An exposed site that mixes greasy side chains with charged and polar ones poses a chemical problem: a binder must shield the former from water without stranding the latter. Here the site belongs to a DJ-1/PfpI domain-containing protein from Bacillota, and the binder is a 69-residue minibinder. All structures and binding effects are computed rather than measured, so they may be mistaken.

Target sequence: MKALVLFANGFEEVEAITQVDFLRRGGIDVTAASIHNDKRVVGAHNIPVEADALLTDVNADEYSIVVLPGGMDGMLNLGGSKEVVAILKKFNEAGKWVAAICASPSILGDNGLVEGKRCTCYPGFEDHMKGGKTCTNEVVVDGNIITSRGPGTSIAFALKMIELLKDKETAIEVGKDCLYLD

Starting binder: QSEYEALSPEEKEQFKKLYFDGFKSPEFAKYFAYGGNKEADDEIFANEDVAEYAFSIYQSFAKRFLKNQ

Predicted structure:
């Protein structure tokens, strides 16, 4: 199982790093991929990270899930990338997992990936969840689409992805080991 | 043709000014968990596709904000 986590300048640090960290704890092979021409990516709160690869250098077909962190500017850079949008549509057409948190579910809604599906987003982005059935649950799974709400739901979002990619037993073990679950 | 593509060069410049003077202001940003960094801001307007998407997102927010005034 391989996970592709996309990094764009302006990414929300808690949301992005939590996914990489927790998915790896779950035994998932994670590539942190920069959508820019530089592996150095700077978050919305000025924390730089070194991505594992440039997106243009990875073969997206090798991955079981694509993950979009939030951050307002990070979301704009992701959603304005034709390469990113093409990957999302390809994953959706193939029935592979597409996961987005915070503002980034807007990218799914604006590109037809949530039509008729239950979904969530950061409060205020509901108008971009076009054709979707928005709700306020912390993490929503409908078909191949996984959505979550913001920095405070990042761990729940990661644990749901571990459950779906591995199993519920692994997700509970990681949640307990990280003191998120009792 | 998108609403952004239909803008005149002057209107696109006005959006850029609104982006930096309005949407990036502390008052507006606190409602949308805005964090800022120069690299992200510079990239928004370095790529027309990103600027176009930014326009659609911020236009939606501006319409909601004005409606609530």
């Amino acid at each position: 199982m391989k996970a592709l986590v996309l990094f764009a300048n302006g990414f929300e640090e808690v949301e992005a790093i939590t996914q990489v960290d927790f998915l790896r704890r779950g035994g998932i092979d994670v590539t942190a991929a920069s959508i820019h021409n530089d592996k150095r990516v700077v978050g919305a709160h000025n924390i730089p990270v070194e991505a594992d690869a440039l997106l243009t250098d990875v073969n997206a077909d090798e991955y079981s899930i694509v993950v979009l962190p939030g951050g307002m500017d990070g979301m704009l850079n992701l959603g304005g990338s034709k390469e990113v949008v093409a990957i999302l549509k390809k994953f959706n057409e193939a029935g592979k997992w597409v996961a987005a948190i915070c503002a980034s579910p807007s990218i799914l809604g604006d590109n037809g990936l949530v039509e008729g599906k239950r979904c969530t987003c950061y409060p205020g982005f509901e108008d971009h969840m076009k054709g979707g059935k928005t709700c306020t649950n912390e993490v929503v799974v409908d078909g191949n689409i996984i959505t979550s709400r913001g920095p405070g739901t990042s761990i729940a979002f990661a644990l749901k992805m571990i459950e779906l990619l591995k199993d519920k037993e692994t997700a509970i073990e990681v949640g307990k080991d990280c003191l998120y679950l009792d | 043709q998108s609403e952004y593509e239909a803008l005149s060069p002057e209107e696109k410049e006005q959006f850029k000014k609104l982006y930096f003077d309005g949407f990036k202001s502390p008052e507006f940003a606190k409602y949308f968990a805005y964090g800022g960094n120069k690299e992200a801001d510079d990239e928004i307007f370095a790529n027309e596709d990103v600027a176009e998407y930014a326009f659609s997102i911020y236009q939606s927010f501006a319409k909601r904000f004005l409606k609530n005034q």

Each round makes swaps in the working design, the best binder so far.

The binder's loop residue Gly35 grazes the target's Ala44, His45 and Asp73, while its Tyr58 rests on Met72 and Leu76. Does G35Y/Y58R leave the target bound more firmly?

Result: No, far less firmly, by prediction. No reliable binding arrangement emerges. Tyrosine may crowd the loop, or arginine may put charge against a greasy patch.

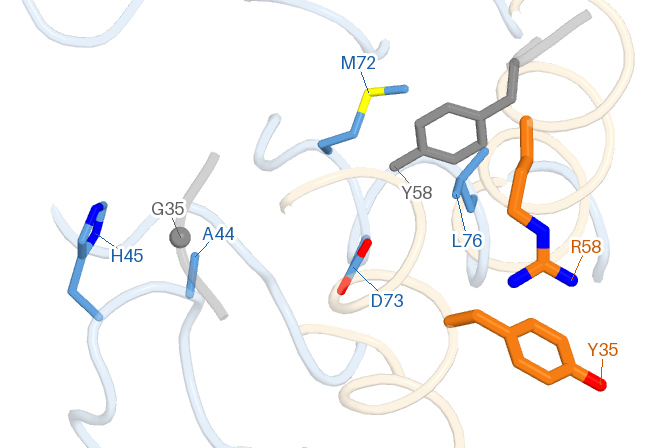
G35Y/Y58R laid onto the earlier pose near target Ala44, His45, Met72, Asp73 and Leu76, with old side chains gray, new ones orange and target residues blue. Here and below, any dashes link polar atoms that lie close in one sampled model; the discussion ignores those that don't recur across predictions.

Binder Ala29 makes no lasting contact, and Phe61, in helix 4, lies against target Gly124 and Phe125. Does A29S/F61L give the target a stronger partner?

Result: Yes, a stronger one is predicted, and it becomes the working design. Leu61 keeps Phe125, binder Ile57 gains target Met72, and Ser29 makes no steady contact. The smaller leucine may let the helix settle better, though neither swap is tested alone.

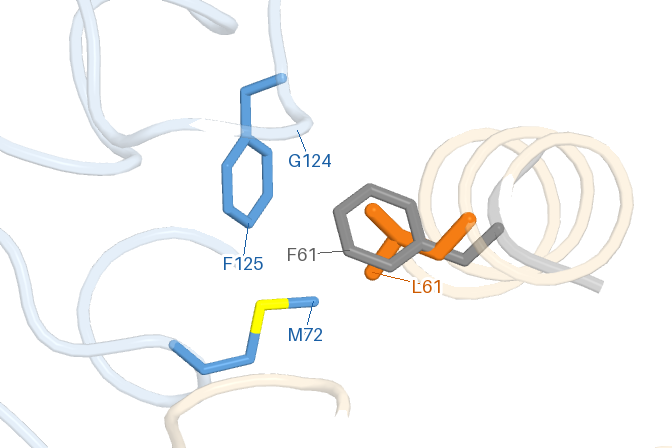
F61L beside target Met72, Gly124 and Phe125.

Binder Phe20 and Phe23 have no steady partners, while Ala40, in helix 3, touches target Asn9 and Asp73. If the binder carried F20I/F23M/A40I, would binding get stronger?

Result: Yes, it is predicted to strengthen, and these swaps are carried forward. Met23 reaches target Met72, Ile40 adds Val42, and Ile20 stays unengaged. Binder Tyr19, Tyr31 and Phe32 gain target Leu76, Tyr122 and Phe125, respectively. Broader nonpolar coverage plausibly outweighs the losses, which include binder Lys24's salt bridge to Asp73.

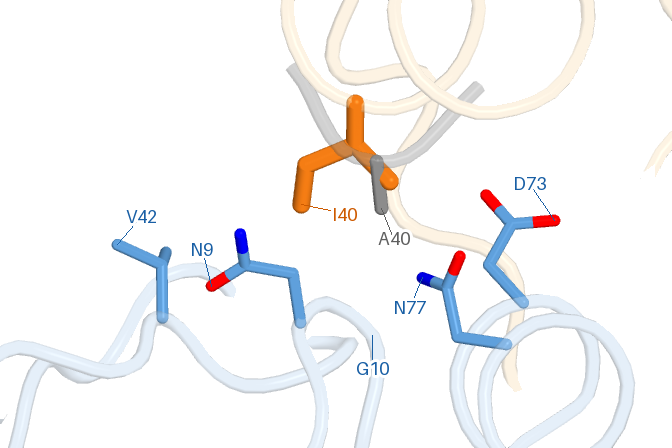
A40I near target Asn9, Val42 and Asp73.

Binder Glu43 hydrogen-bonds to target Asn9, and Ser60 nestles against and hydrogen-bonds to His128. Would E43F/S60R hurt how the binder sticks?

Result: Yes, it is predicted to hurt badly. Phe43 finds no partner, Arg60 only brushes target Asp127, and the binder's loop loses its backbone bonds to Met72 and Ala44. These bulky replacements probably cannot reproduce the close polar pairings.

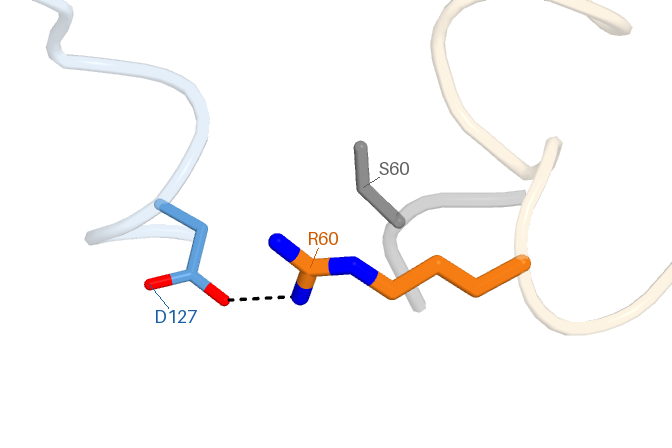
S60R near target Asp127, with the old binder laid onto the new pose.

Binder Gln1 has no steady contact, Tyr31 bonds through its backbone to target Tyr122, and Asp41 sits near the like-charged Asp73. Would Q1E/Y31K/D41A outcompete the working design?

Result: No, it is expected to lose by a wide margin. Glu1 and Ala41 engage nothing, Lys31 merely skims target Tyr122 and Pro123, and the loop's backbone bonds to Met72 and Ala44 vanish. The ring at 31 may help position that loop.

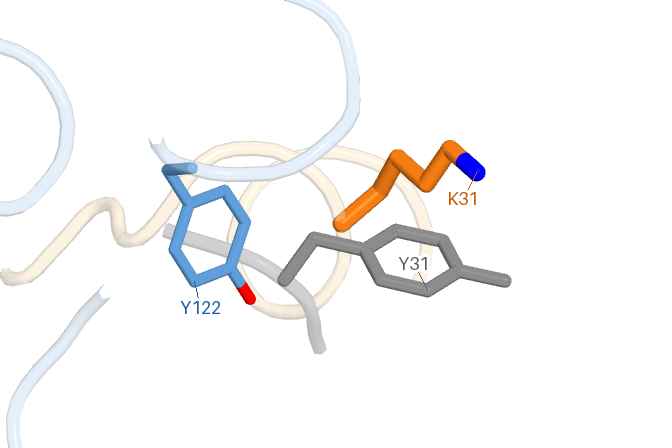
Y31K beside target Tyr122.

Binder Asp41 still neighbours target Asp73, while Arg64 touches Gly124 and forms a salt bridge with Glu126. Would you expect D41A/R64K to destabilise the complex?

Result: Yes, the modelled complex is less stable. Lys64 keeps both interactions and Ala41 removes the apparent repulsion, yet binder Met23, Tyr31 and Ala33 lose contacts. The local chemistry does not explain this.

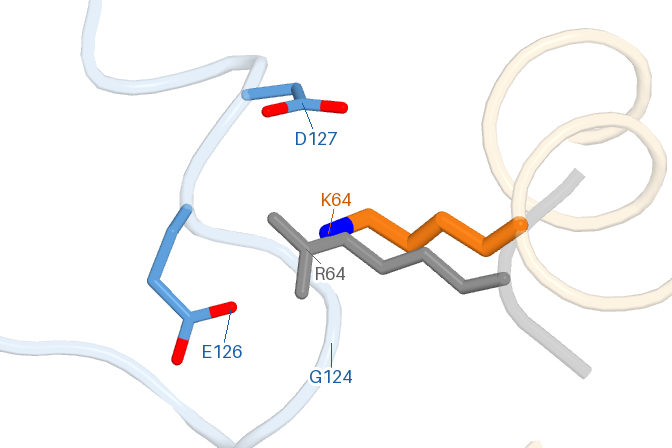
R64K near target Gly124, Glu126 and Asp127.

Binder Ala33 bonds backbone to backbone with target Met72, Glu43 bonds to Asn9, and Asn68 has no regular partner. Does A33G/E43Q/N68D hold the target more firmly?

Result: No, the predicted hold is looser. Gln43 preserves the Asn9 bond and Asp68 stays unengaged, but Gly33 gives up Met72 and just grazes target Tyr122. Glycine's flexibility may unsettle the loop.

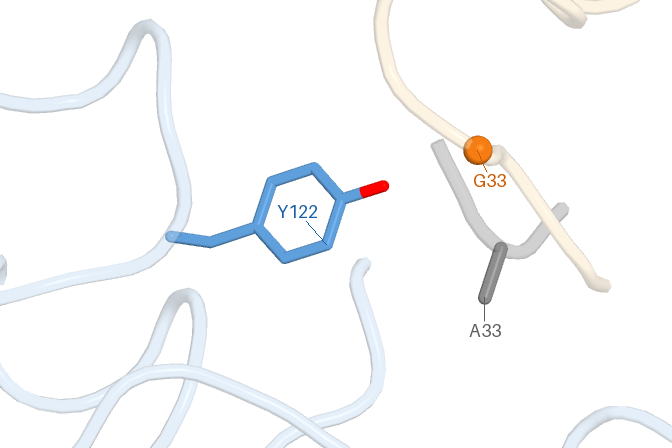
A33G near target Tyr122, with the old binder laid onto the new pose.

Binder Tyr53 spans target Met75, Leu76, Gly79 and Ile107 and hydrogen-bonds to Asp110, while Leu61 now touches Met72 and Phe125. Does Y53K/L61Y make a stronger partner?

Result: No, a far weaker one is predicted, with no dependable placement on the target. Lysine could pair with Asp110 but probably cannot replace the ring's broad nonpolar face. Tyr61 may also be too bulky.

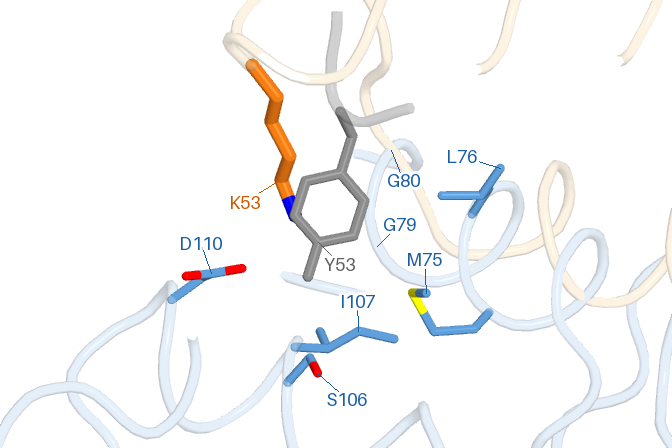
Y53K laid onto the earlier pose near target Met75, Leu76, Ile107 and Asp110.

Binder Leu18 makes no lasting contact, while Ala33 and Glu43 bond to target Met72 and Asn9. With L18A/A33G/E43Q, would binding get stronger?

Result: No, computed binding weakens. Ala18 is unengaged and Gln43 again keeps Asn9, but Gly33 only brushes target His45, and binder Gly35 loses its bond to Ala44. This fits a loosened loop, although Gly33 never appears without Gln43.

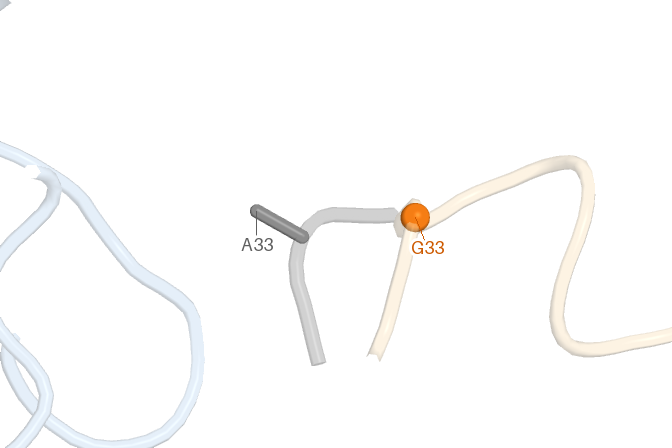
A33G with the old binder laid onto the new pose and no target residue near enough to draw.

Binder Asp41 lies near target Asp73, Ser56 skims His128, and Leu61 meets Met72 and Phe125. Would D41A/S56E/L61F hurt binding?

Result: Yes, it is predicted to hurt. Ala41 has no partner. Glu56 forms a salt bridge with target Lys130 but approaches the negative Asp110, and Phe61 trades Met72 for Gly124. Repulsion or poorer coverage of Met72, which binder Met23 also leaves, could be responsible.

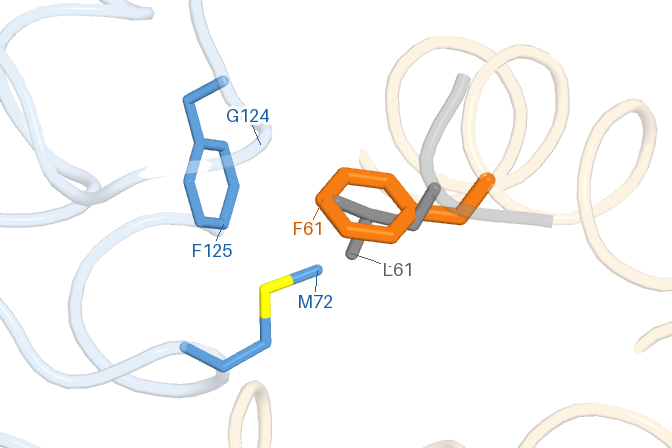
L61F beside target Met72, Gly124 and Phe125.

Binder Phe32 leans on target Tyr122 and Phe125, and Asp49 forms a salt bridge with Lys82. Would F32L/D49S outcompete the working design?

Result: No, it is predicted to fall far behind. Leu32 leaves both rings and scarcely reaches target Met72, while Ser49 bonds to Gly80's backbone instead of Lys82. The loop's backbone bonds also disappear. Both aromatic contact and charge pairing may matter.

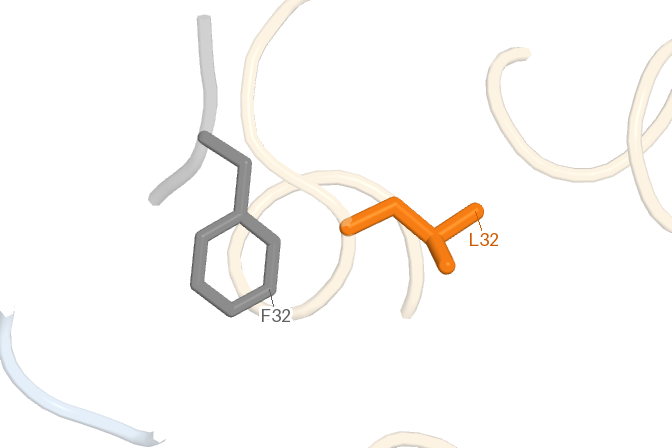
F32L with the old binder laid onto the new pose and no target residue within drawing range.

Binder Asn37 hydrogen-bonds to target Asn46, and Ile57 sits among Met72, Met75, Leu76 and His128. Would you expect N37D/I57T to destabilise the complex?

Result: Yes, severely, in the model. Asp37 loses the hydrogen bond, and Thr57 retains Leu76 and His128 but neither methionine. Threonine is probably too short and polar for this greasy patch.

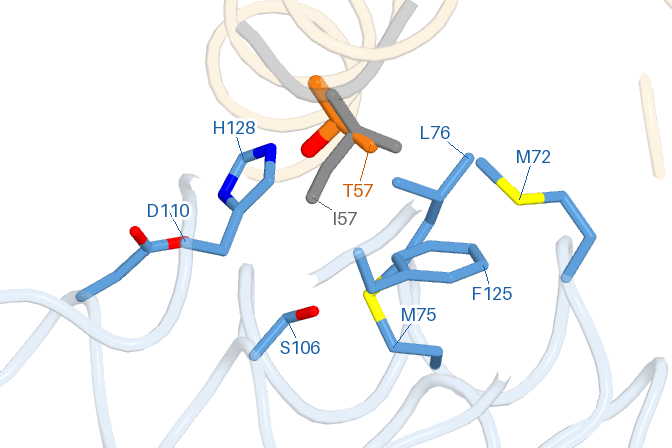
I57T among target Met72, Met75, Leu76 and His128.

Binder Ile40 contacts target Asn9, Val42 and Asp73, Ala54 touches Leu76, and Phe65 covers Gly124. Does I40V/A54G/F65R bind the target more firmly?

Result: No, less firmly, by prediction. Val40 falls short of Val42, Gly54 hardly meets Leu76, and Arg65 finds no partner. Each swap sheds nonpolar contact, so the cost may be shared.

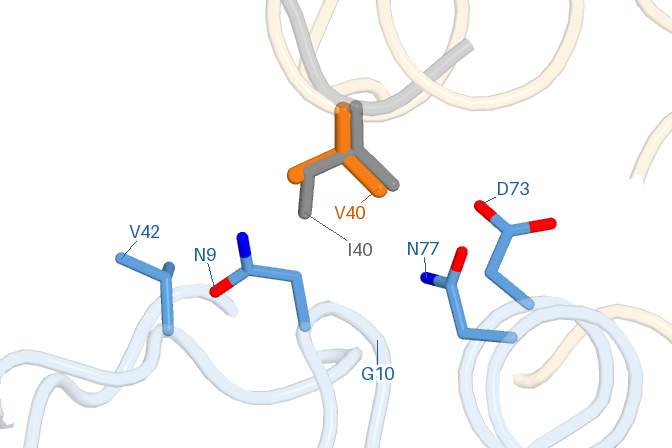
I40V near target Asn9, Val42 and Asp73.

Binder Tyr34 rests against target Asp73, Asp49 pairs with Lys82, and Ser60 bonds to His128. Does Y34K/D49E/S60T offer the target a stronger partner?

Result: No, a weaker one is expected. Glu49 and Thr60 preserve their pairings, but Lys34 makes no steady contact, despite a charge complementary to Asp73. Binder residues 31 to 33 also lose contacts, suggesting that Tyr34 supports the loop.

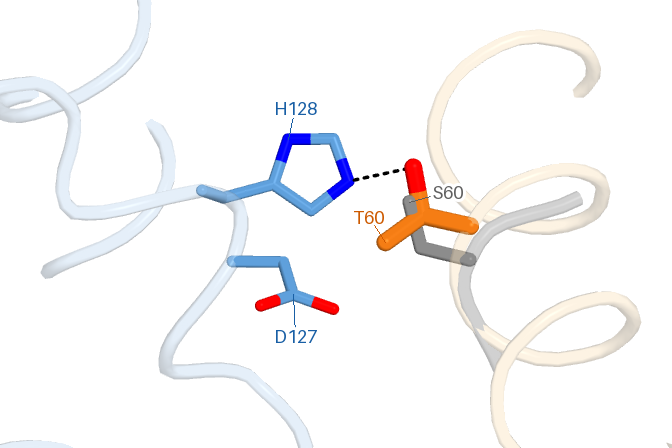
S60T beside target Asp127 and His128.

Binder Met23 touches target Met72, Val50 fits against Leu76, Asn77 and Gly80, and Leu61 meets Met72 and Phe125. With M23W/V50L/L61M, would binding get stronger?

Result: No, it is predicted to weaken sharply. Trp23 and Met61 disengage, and Leu50 keeps only Gly80. All remain nonpolar, so shape seems to matter as well as greasiness.

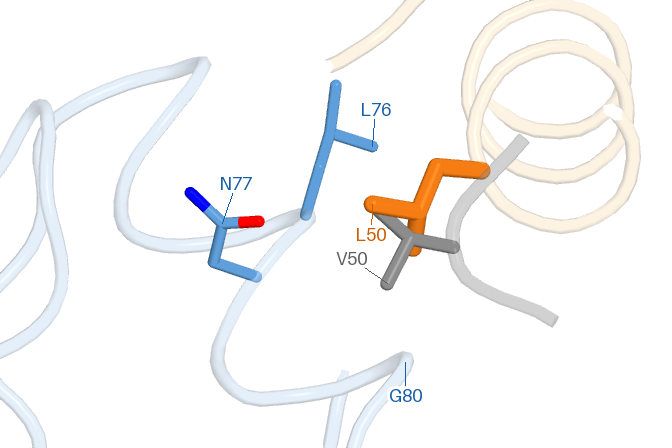
V50L near target Leu76, Asn77 and Gly80.

The best design overall carries F20I/F23M/A29S/A40I/F61L, from the second and third rounds, and is predicted to bind far better than the start.

Final binder: QSEYEALSPEEKEQFKKLYIDGMKSPEFSKYFAYGGNKEIDDEIFANEDVAEYAFSIYQSLAKRFLKNQ

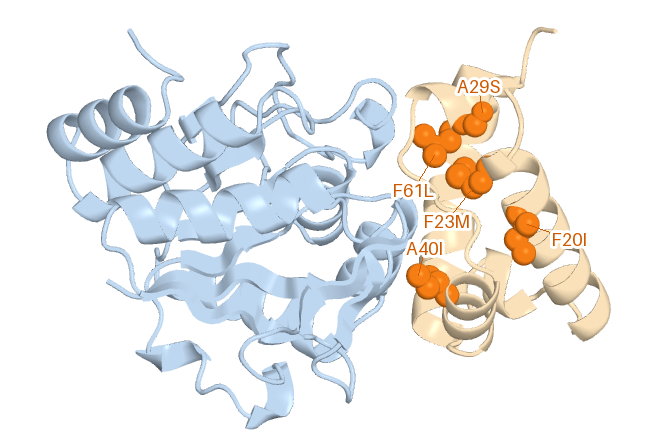
The whole final complex, with the target pale blue, the binder pale orange and side chains that differ from the start as orange spheres.

Since swaps always come in groups, preferences at single positions are inferences. The predictions favor well-fitted nonpolar coverage of target Met72, Met75, Leu76 and Phe125. Binder helix 4 supplies it through compact Val50 and Ala54, aromatic Tyr53 and branched Ile57 and Leu61, helped by Met23 from helix 1. Ile40 extends the coverage to target Val42.

They also favor rings at binder positions 31, 32 and 34, with Ala33 and Gly35 bonding backbone to backbone with target Met72 and Ala44. Around the edge, they retain polar pairs: binder Asn37 with target Asn46, Glu43 with Asn9, Asp49 with Lys82, Ser60 with His128 and Arg64 with Glu126.

They disfavor charged or polar replacements on the greasy patch, glycine at binder position 33, and extra bulk at 23, 35, 50, 60 or 61. Even removing Asp41's apparent charge clash brings no predicted gain in any combination tried.